Side-chain replacements in an antibody Fv directed at an antibiotic biosynthesis monooxygenase

The target was an antibiotic biosynthesis monooxygenase from Pseudomonadota, or one domain of it: MEVLGEQGAEGRKAFYIQIEALPGKEEAVLQMLRDINACVEQEPATGPWFAVRFGPSSFAIFEAFPDLAGRQAHVEGGGGVIFRDIERMNAILAYPAQVHRADVLISKDYFSYAFN

The starting Fv comprised a heavy chain (HC) and a light chain (LC), each numbered sequentially: VH: QVQLVQSGAEVKKPGASVKVSCKASGYTFTDYNINWMRQAPGQGLEWMGWIFPKPDITKYADKFQGRVTFTLDTSISTAYMELSRLRSDDTAVYYCARYDKNPFALDYWGQGTLVTVSS VL: DVVMTQSPLSLPVTLGQPASISCRSSQSLVGYNGVLVLHWYLQKPGQSPQLLIYKASNRFSGVPDRFSGSGSGTDFTLKISRVEAEDVGVYYCMQSLYSPYTFGQGTKLEIK

In silico complex, binder last:
């Protein structure tokens, strides 16, 4: 994977992850996303989390964290183990996953406004 | 009823390896992570890492990276922890515990396995 | 690493009297949905740890209601309303929000 963008200021953090499947490997990428989801389900610092599909071979992950420490906990989680499996990733991805660090500027979700 | 039963006490010399087993029963083994902890005599608890059966992945605490290996045999619902290049300060009781994502806690623990490393 | 600091480390208590144990974390234990990812364990003499309180304030199955937990952000408290002989052991707070999972040093509760 390639990690892009700055670490960011204090505040709520995110990743945007671009994923492109090799031709004929779209089901293998869907299985990778299910495997990552199983890991994310164990993570109290990660949320919301979305895996999305733009076209036959194009996917992305959108995910947020309360702060830098929460994002680091996710990097150290099972999803990170999966992305660092270079042999598996090279077999199914057209290019290394593009992991963009981001600050959450604005959001509308129930939990952010309910917890002071 | 959830139960984790560990293998018996071991005495080892410095430089050796030890492999501790943890047999689970009373739940669907592949739905939960197994975590490993240790407790040196008279000391507190130290987390060593976890292994998740599905997907089959591991995470080791940095302190143990390169010396510890977690494995599973899902056909007999058993987790294993192997620690190599043992030193006297590896003398401890080693525990396995089940991690439940609801509520993100180590809810059931094995009885512990004493590993004594002495020359 | 998240440092978990317990106070006191030794707690002699008269039977039937209340007891209180403090746990402080080096950073906030609030998860993405506002839950407090802090747990309490009891290790009775010669036994493995057992879960008492999960997510700061919820009693685990079979735990008597004389045990209660509370806290916010970085400061957490375990209370025993009336100490019984079976409550003797070492109490640990533990966080599972951040890797590595970390425990407090332990509080040894004894009957005096």
């Amino acid at each position: 994977m390639e990690v892009l963008g700055e670490q960011g200021a204090e505040g709520r953090k995110a990743f945007y992850i671009q994923i492109e499947a090799l031709p004929g490997k779209e089901e293998a990428v869907l299985q990778m996303l299910r495997d990552i989801n199983a890991c994310v389900e164990q993570e109290p610092a990660t949320g919301p989390w979305f895996a999305v599909r733009f076209g036959p071979s194009s996917f992305a992950i959108f995910e947020a964290f309360p702060d830098l420490a929460g994002r680091q906990a996710h990097v150290e989680g099972g999803g990170g183990v999966i992305f660092r499996d270079i042999e598996r990733m090279n077999a199914i991805l057209a290019y290394p996953a593009q992991v963009h660090r981001a600050d959450v500027l604005i959001s509308k979700d129930y939990f952010s406004y309910a917890f002071n | 009823q959830v139960q984790l039963v560990q293998s018996g006490a071991e005495v080892k010399k410095p430089g050796a390896s030890v492999k501790v087993s943890c047999k689970a029963s009373g739940y669907t083994f592949t739905d939960y992570n197994i975590n490993w902890m240790r407790q040196a005599p008279g000391q507190g608890l130290e987390w060593m890492g976890w292994i998740f059966p599905k997907p089959d992945i591991t995470k080791y605490a940095d302190k143990f990276q390169g010396r510890v290996t977690f494995t599973l045999d899902t056909s007999i619902s058993t987790a294993y922890m192997e620690l190599s290049r043992l030193r006297s300060d590896d003398t401890a009781v080693y525990y396995c515990a089940r991690y439940d994502k609801n509520p993100f806690a180590l809810d059931y623990w094995g009885q512990g396995t004493l590993v004594t490393v002495s020359s | 690493d998240v440092v978990m600091t317990q106070s006191p480390l030794s707690l002699p208590v008269t039977l039937g009297q209340p007891a209180s144990i403090s746990c402080r974390s080096s950073q906030s234990l609030v998860g993405y949905n506002g839950v407090l990812v802090l747990h309490w364990y009891l290790q009775k003499p010669g036994q493995s740890p057992q879960l008492l309180i999960y997510k700061a304030s919820n009693r685990f199955s079979g735990v008597p209601d004389r045990f209660s937990g509370s806290g916010s952000g970085t400061d957490f408290t375990l209370k025993i309303s009336r100490v019984e002989a079976e409550d003797v052991g070492v109490y640990y707070c533990m966080q599972s929000l951040y890797s590595p999972y970390t425990f407090g040093q332990g509080t040894k509760l004894e009957i005096k």

All complexes were modeled, and the binding outcomes drawn from them were predictions rather than measurements.

(1) The first mutant combined HC Lys101Tyr and HC Phe104Lys in CDR-H3. Relative to the parent sequence, here the starting Fv, predicted affinity was greatly lowered. HC Lys101 had formed a salt bridge with target Glu41, and HC Phe104 had rested against target Gln42 and Pro44. The mutant could not be placed reliably, so the loss of charge pairing and of ring packing remained plausible but inseparable causes.

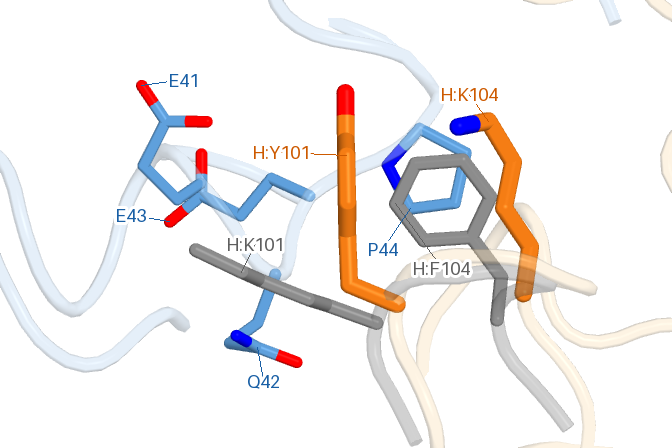
HC Lys101Tyr and HC Phe104Lys, with old side chains in gray, new ones in orange and target Glu41 to Pro44 in blue. Only one of the repeated predictions is pictured each time, with dashes for its possible hydrogen bonds; a bond that most other predictions lack is treated as absent in the text.

(2) Owing to HC Phe104Ile alone, the modeled complex weakened sharply. Isoleucine still met target Pro44 but no longer reached Gln42, and HC Phe52 lost contact with target Ala38. A branched aliphatic side chain apparently could not substitute for the broad face of the ring.

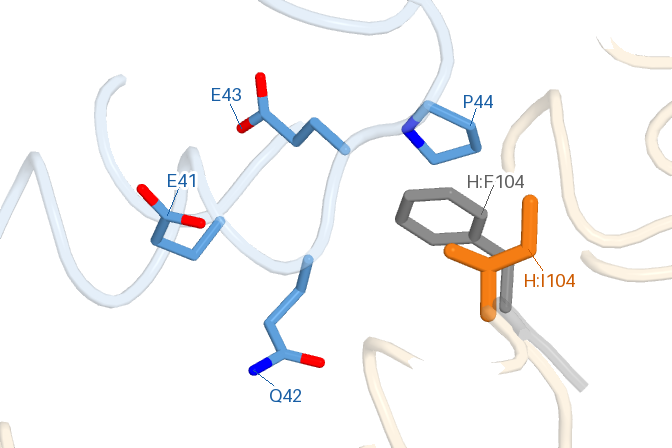
HC Phe104Ile beside target Glu41, Gln42, Glu43 and Pro44.

(3) Introducing HC Asn33Ser in CDR-H1 and LC Gly31Thr in CDR-L1 gave a steep decline in predicted binding. HC Ser33, like asparagine, only grazed target Gln42. LC Thr31 pressed against target Pro44, which glycine had scarcely reached, but neighboring LC Tyr32 lost its backbone hydrogen bond to that proline. The added bulk may have displaced the loop, although neither replacement was tested alone.

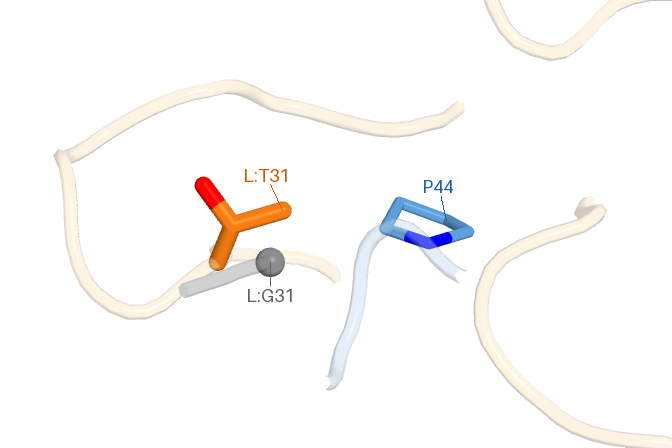
LC Gly31Thr next to target Pro44.

(4) The next mutant carried HC Ile57Leu in CDR-H2. Its computed affinity was about level with that of the parent sequence. Leucine kept the contact with target Gly78 and exchanged Val81 for Ile82, suggesting that this hydrophobic helical patch accepted more than one aliphatic shape.

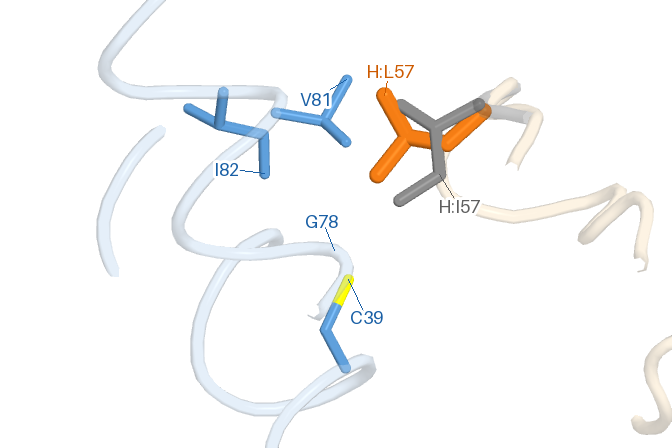
HC Ile57Leu among target Cys39, Gly78, Val81 and Ile82.

(5) With LC Tyr32Gly and, in CDR-L3, LC Tyr98Arg, the complex was predicted to weaken. Glycine preserved the backbone hydrogen bond to target Pro44 but gave up the packing against Thr46 and Gly47. Arginine traded contacts with target Ala69 and Gly70 for a salt bridge to Asp67. HC Lys59 also gained a salt bridge, to target Glu76, while CDR-H2 packing thinned. The new charge pairs seemingly did not repay the lost packing.

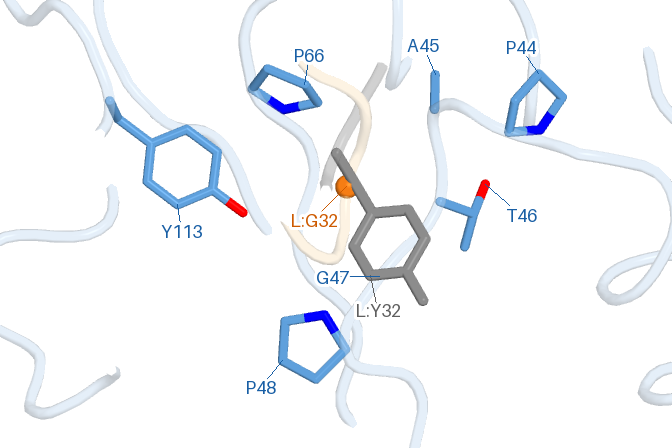
LC Tyr32Gly with target Pro44 to Pro48, Pro66 and Tyr113.

(6) Introducing HC Phe104Val produced a decline in computed binding. Like isoleucine, valine retained target Pro44 and lost Gln42, again pointing to the reach of the ring. Small gains elsewhere, including HC Phe52 against target Cys39, may explain why the penalty was milder.

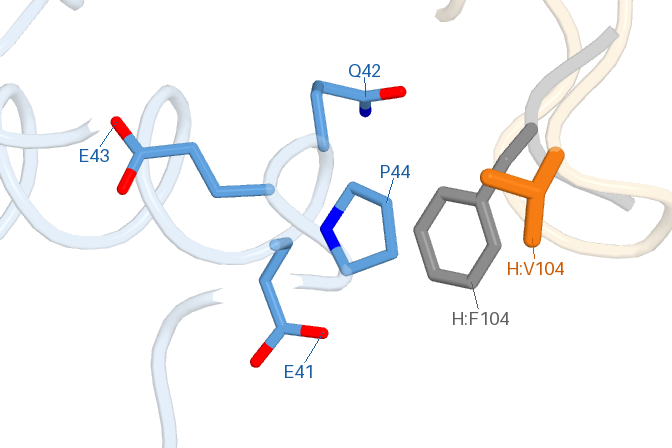
HC Phe104Val beside target Glu41 to Pro44.

(7) HC Phe104Val was then paired with LC Tyr32His. Relative to the parent sequence, predicted affinity was lowered. Histidine kept the tyrosine's contacts, adding packing against target Ala45 and a hydrogen bond to the Gly47 backbone. HC Val104 still missed target Gln42, and since the outcome resembled that of valine alone, histidine appeared to offer little compensation.

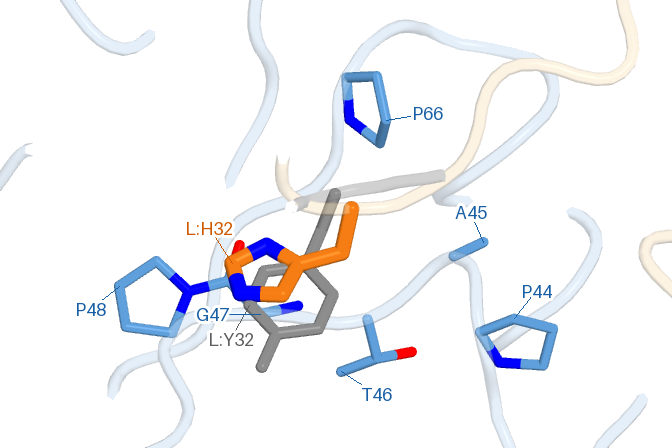
LC Tyr32His along target Pro44 to Pro48, with Pro66.

(8) Owing to LC Gly31Tyr and LC Asn33Tyr, the modeled complex weakened greatly. LC Gly31 had lain at the margin of target Pro44 and Pro66, and LC Asn33 at that of target Phe111. Two large rings may have crowded CDR-L1, but there was no dependable binding geometry to confirm this.

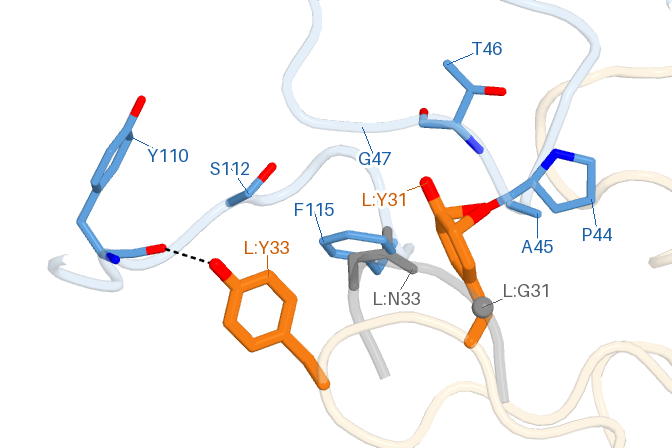
LC Gly31Tyr and LC Asn33Tyr with target Pro44 to Gly47, Tyr110, Ser112 and Phe115.

(9) Introducing HC Phe52Leu in CDR-H2 and HC Tyr99Trp in CDR-H3 brought no clear shift in predicted binding. Leucine contacted target Cys39 in place of Ala38 and Gln42. Tryptophan hydrogen-bonded to target Gln42, where tyrosine had both packed and bonded to the backbone. New contacts, of HC Phe104 with target Glu43 and LC Tyr32 with target Pro44, may have balanced the losses.

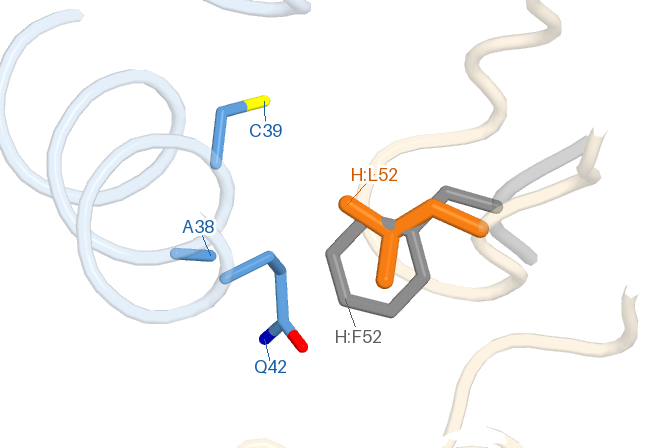
HC Phe52Leu with target Ala38, Cys39 and Gln42.

(10) Another mutant joined HC Ile57Val to HC Thr58Arg in CDR-H2. Predicted affinity was raised, and both replacements entered the parent sequence. Valine lay against target Val81 and Ile82 rather than Gly78 and Val81, and HC Phe52 gained target Cys39. Arginine, like threonine, merely brushed target Val81. The loop may have seated better, but the contacts did not establish which replacement was responsible.

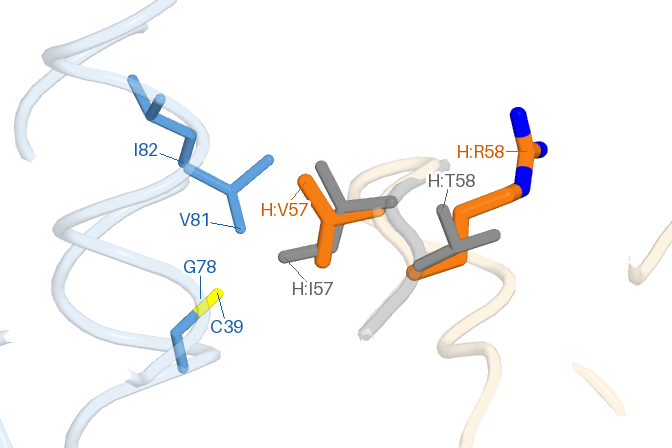
HC Ile57Val and HC Thr58Arg with target Cys39, Gly78, Val81 and Ile82.

(11) With LC Tyr32Val, the modeled complex remained about as stable as that of the new parent sequence. Valine reproduced both the backbone hydrogen bond to target Pro44 and the packing along Ala45, Thr46 and Gly47. An aromatic ring therefore seemed unnecessary here. The replacement was not retained at this step.

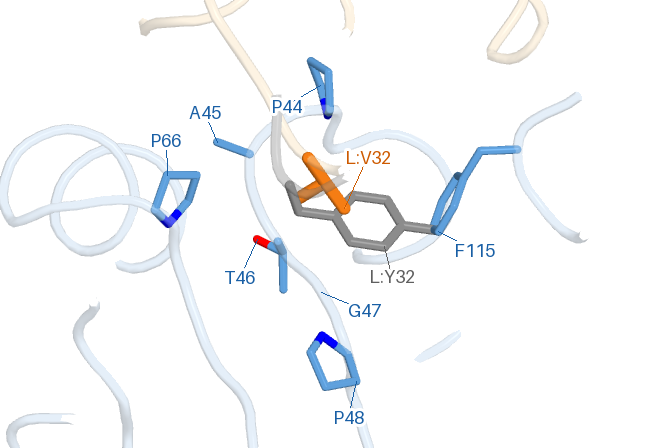
LC Tyr32Val with target Pro44 to Pro48, Pro66 and Phe115.

(12) Introducing LC Gly34Ser in CDR-L1 gave no appreciable shift in expected binding. Glycine had made no consistent contact, and serine only skimmed target Ser112, probably too lightly for its hydroxyl to matter.

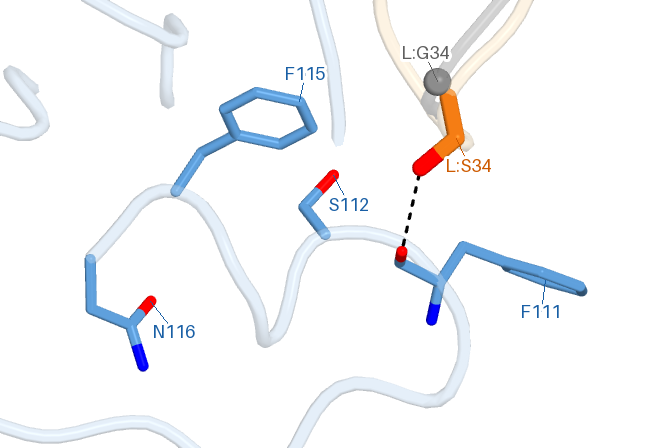
LC Gly34Ser near target Phe111, Ser112, Phe115 and Asn116.

(13) HC Val57Ala and HC Phe104Tyr were considered together. Relative to the parent sequence, computed affinity was lowered. Alanine relinquished target Val81 and Ile82, leaving only a faint contact with Gly78. Tyrosine held target Gln42 and Pro44 but lost Glu43, which phenylalanine reached in this parent. The shortened hydrophobic side chain, the added hydroxyl or both could have been responsible.

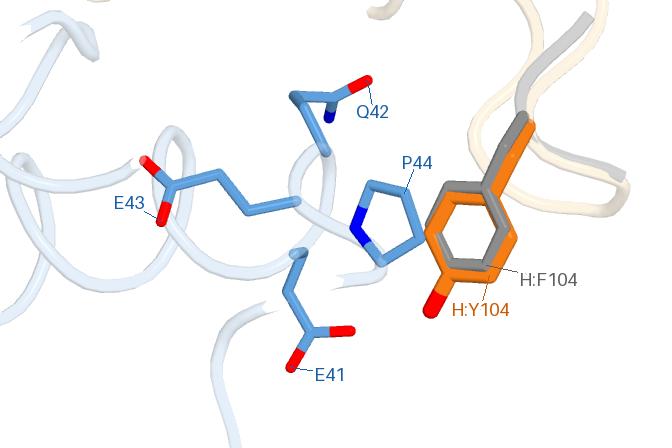
HC Phe104Tyr beside target Glu41 to Pro44.

(14) Owing to HC Asn33Met, the complex was predicted to strengthen, and the replacement was carried forward. Asparagine had hardly reached target Gln42, whereas methionine packed against it. The longer, flexible side chain probably filled space beside a residue already bordered by HC Phe52 and CDR-H3.

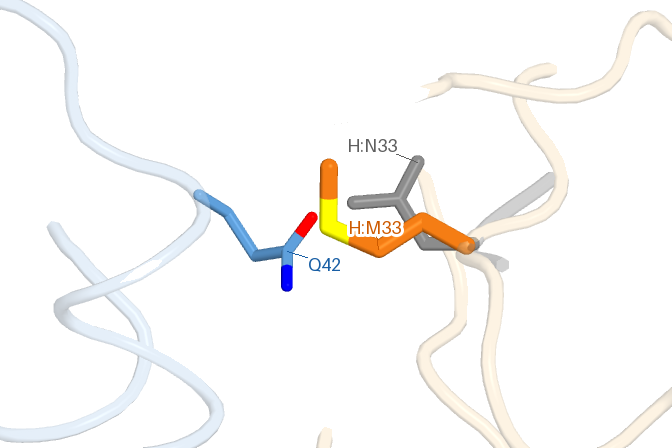
HC Asn33Met next to target Gln42.

(15) Introducing HC Phe52Met and LC Tyr98Ile left predicted binding essentially unchanged, and neither was adopted. Methionine covered target Ala38, Cys39 and Gln42 as phenylalanine had. Isoleucine largely withdrew from target Ala69 and Ala73, and HC Val57 lost target Ile82. Neither ring appeared essential, though opposing effects could not be excluded.

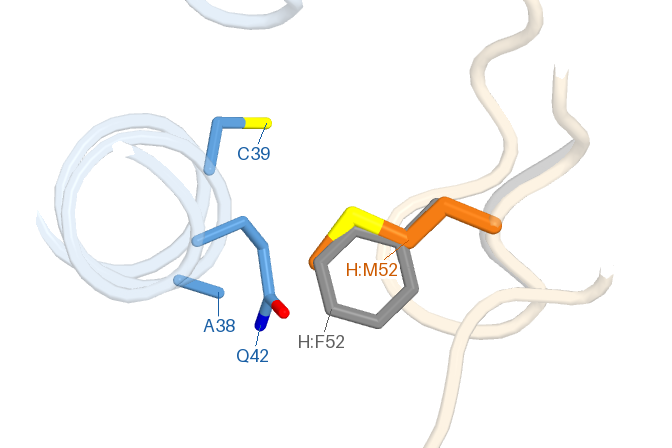
HC Phe52Met with target Ala38, Cys39 and Gln42.

(16) LC Tyr32Val was examined again, now in the parent sequence containing HC Met33. Predicted affinity was neither appreciably raised nor lowered, and the parent stood. Valine kept the backbone bond to target Pro44 and the contacts from Ala45 to Gly47, exchanging Pro48 for Pro66. The shared contacts again seemed sufficient.

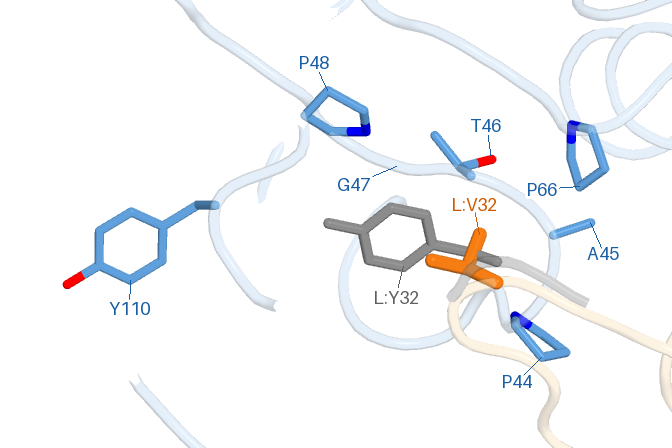
LC Tyr32Val with target Pro44 to Pro48, Pro66 and Tyr110.

(17) Owing to LC Tyr32Val together with LC Tyr98Ala, the modeled complex strengthened, and both were kept. Valine maintained the interactions with target Pro44 to Gly47, while alanine gave up the packing against target Ala69 and Ala73, only grazing the latter. Because valine alone had been neutral, the gain was attributable to alanine, at least in this pairing. The contacts did not explain it: LC Leu97 lost target Pro44, and HC Lys59 approached the like charge of target Arg84.

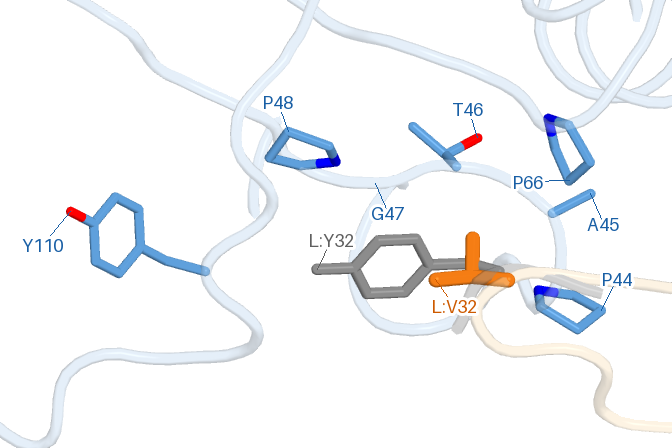
LC Tyr32Val alongside target Pro44 to Pro48, Pro66 and Tyr110.

The best design overall carried HC Asn33Met, HC Ile57Val, HC Thr58Arg, LC Tyr32Val and LC Tyr98Ala, and was predicted to bind far better than the starting Fv: VH: QVQLVQSGAEVKKPGASVKVSCKASGYTFTDYMINWMRQAPGQGLEWMGWIFPKPDVRKYADKFQGRVTFTLDTSISTAYMELSRLRSDDTAVYYCARYDKNPFALDYWGQGTLVTVSS VL: DVVMTQSPLSLPVTLGQPASISCRSSQSLVGVNGVLVLHWYLQKPGQSPQLLIYKASNRFSGVPDRFSGSGSGTDFTLKISRVEAEDVGVYYCMQSLASPYTFGQGTKLEIK

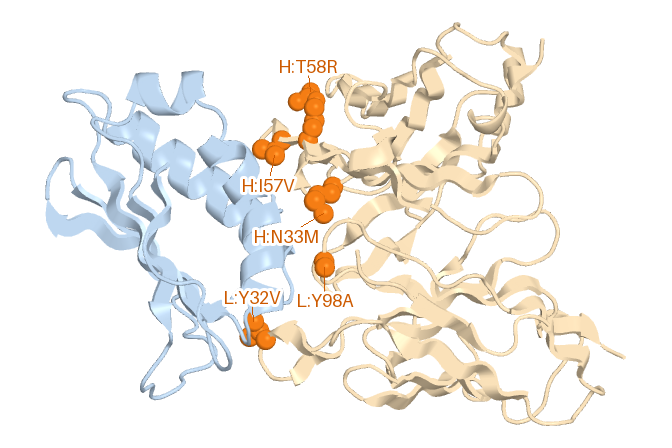
The final complex, with the target in pale blue, the Fv in pale orange and side chains differing from the start as orange spheres.

The predictions favored a binder that enclosed target Gln42 and followed the adjoining loop to Gly47. Around Gln42, they preferred methionine at HC 33 and phenylalanine at HC 104, accompanied by a hydrogen-bonding aromatic residue at HC 99 and by HC Lys101 paired with target Glu41. Along the loop, they favored an intact backbone hydrogen bond from LC 32 to target Pro44, with valine or tyrosine supplying the packing.

On the target helices, the favored side chains were hydrophobic. Phenylalanine, methionine or leucine served at HC 52, the last two tested only in pairs. A medium aliphatic residue suited HC 57 near target Val81 and Ile82, the best combination being HC Val57 with HC Arg58. At LC 98, alanine was preferred to tyrosine when LC Val32 was present.

The predictions argued most directly against isoleucine or valine at HC 104. Paired replacements also cautioned against enlarging LC Gly31, removing the charge of HC Lys101, or cutting LC 32 to glycine or HC 57 to alanine. Added salt bridges or hydrogen bonds did not rescue predicted binding in the mutants that combined them with LC Tyr32Gly or HC Phe104Val.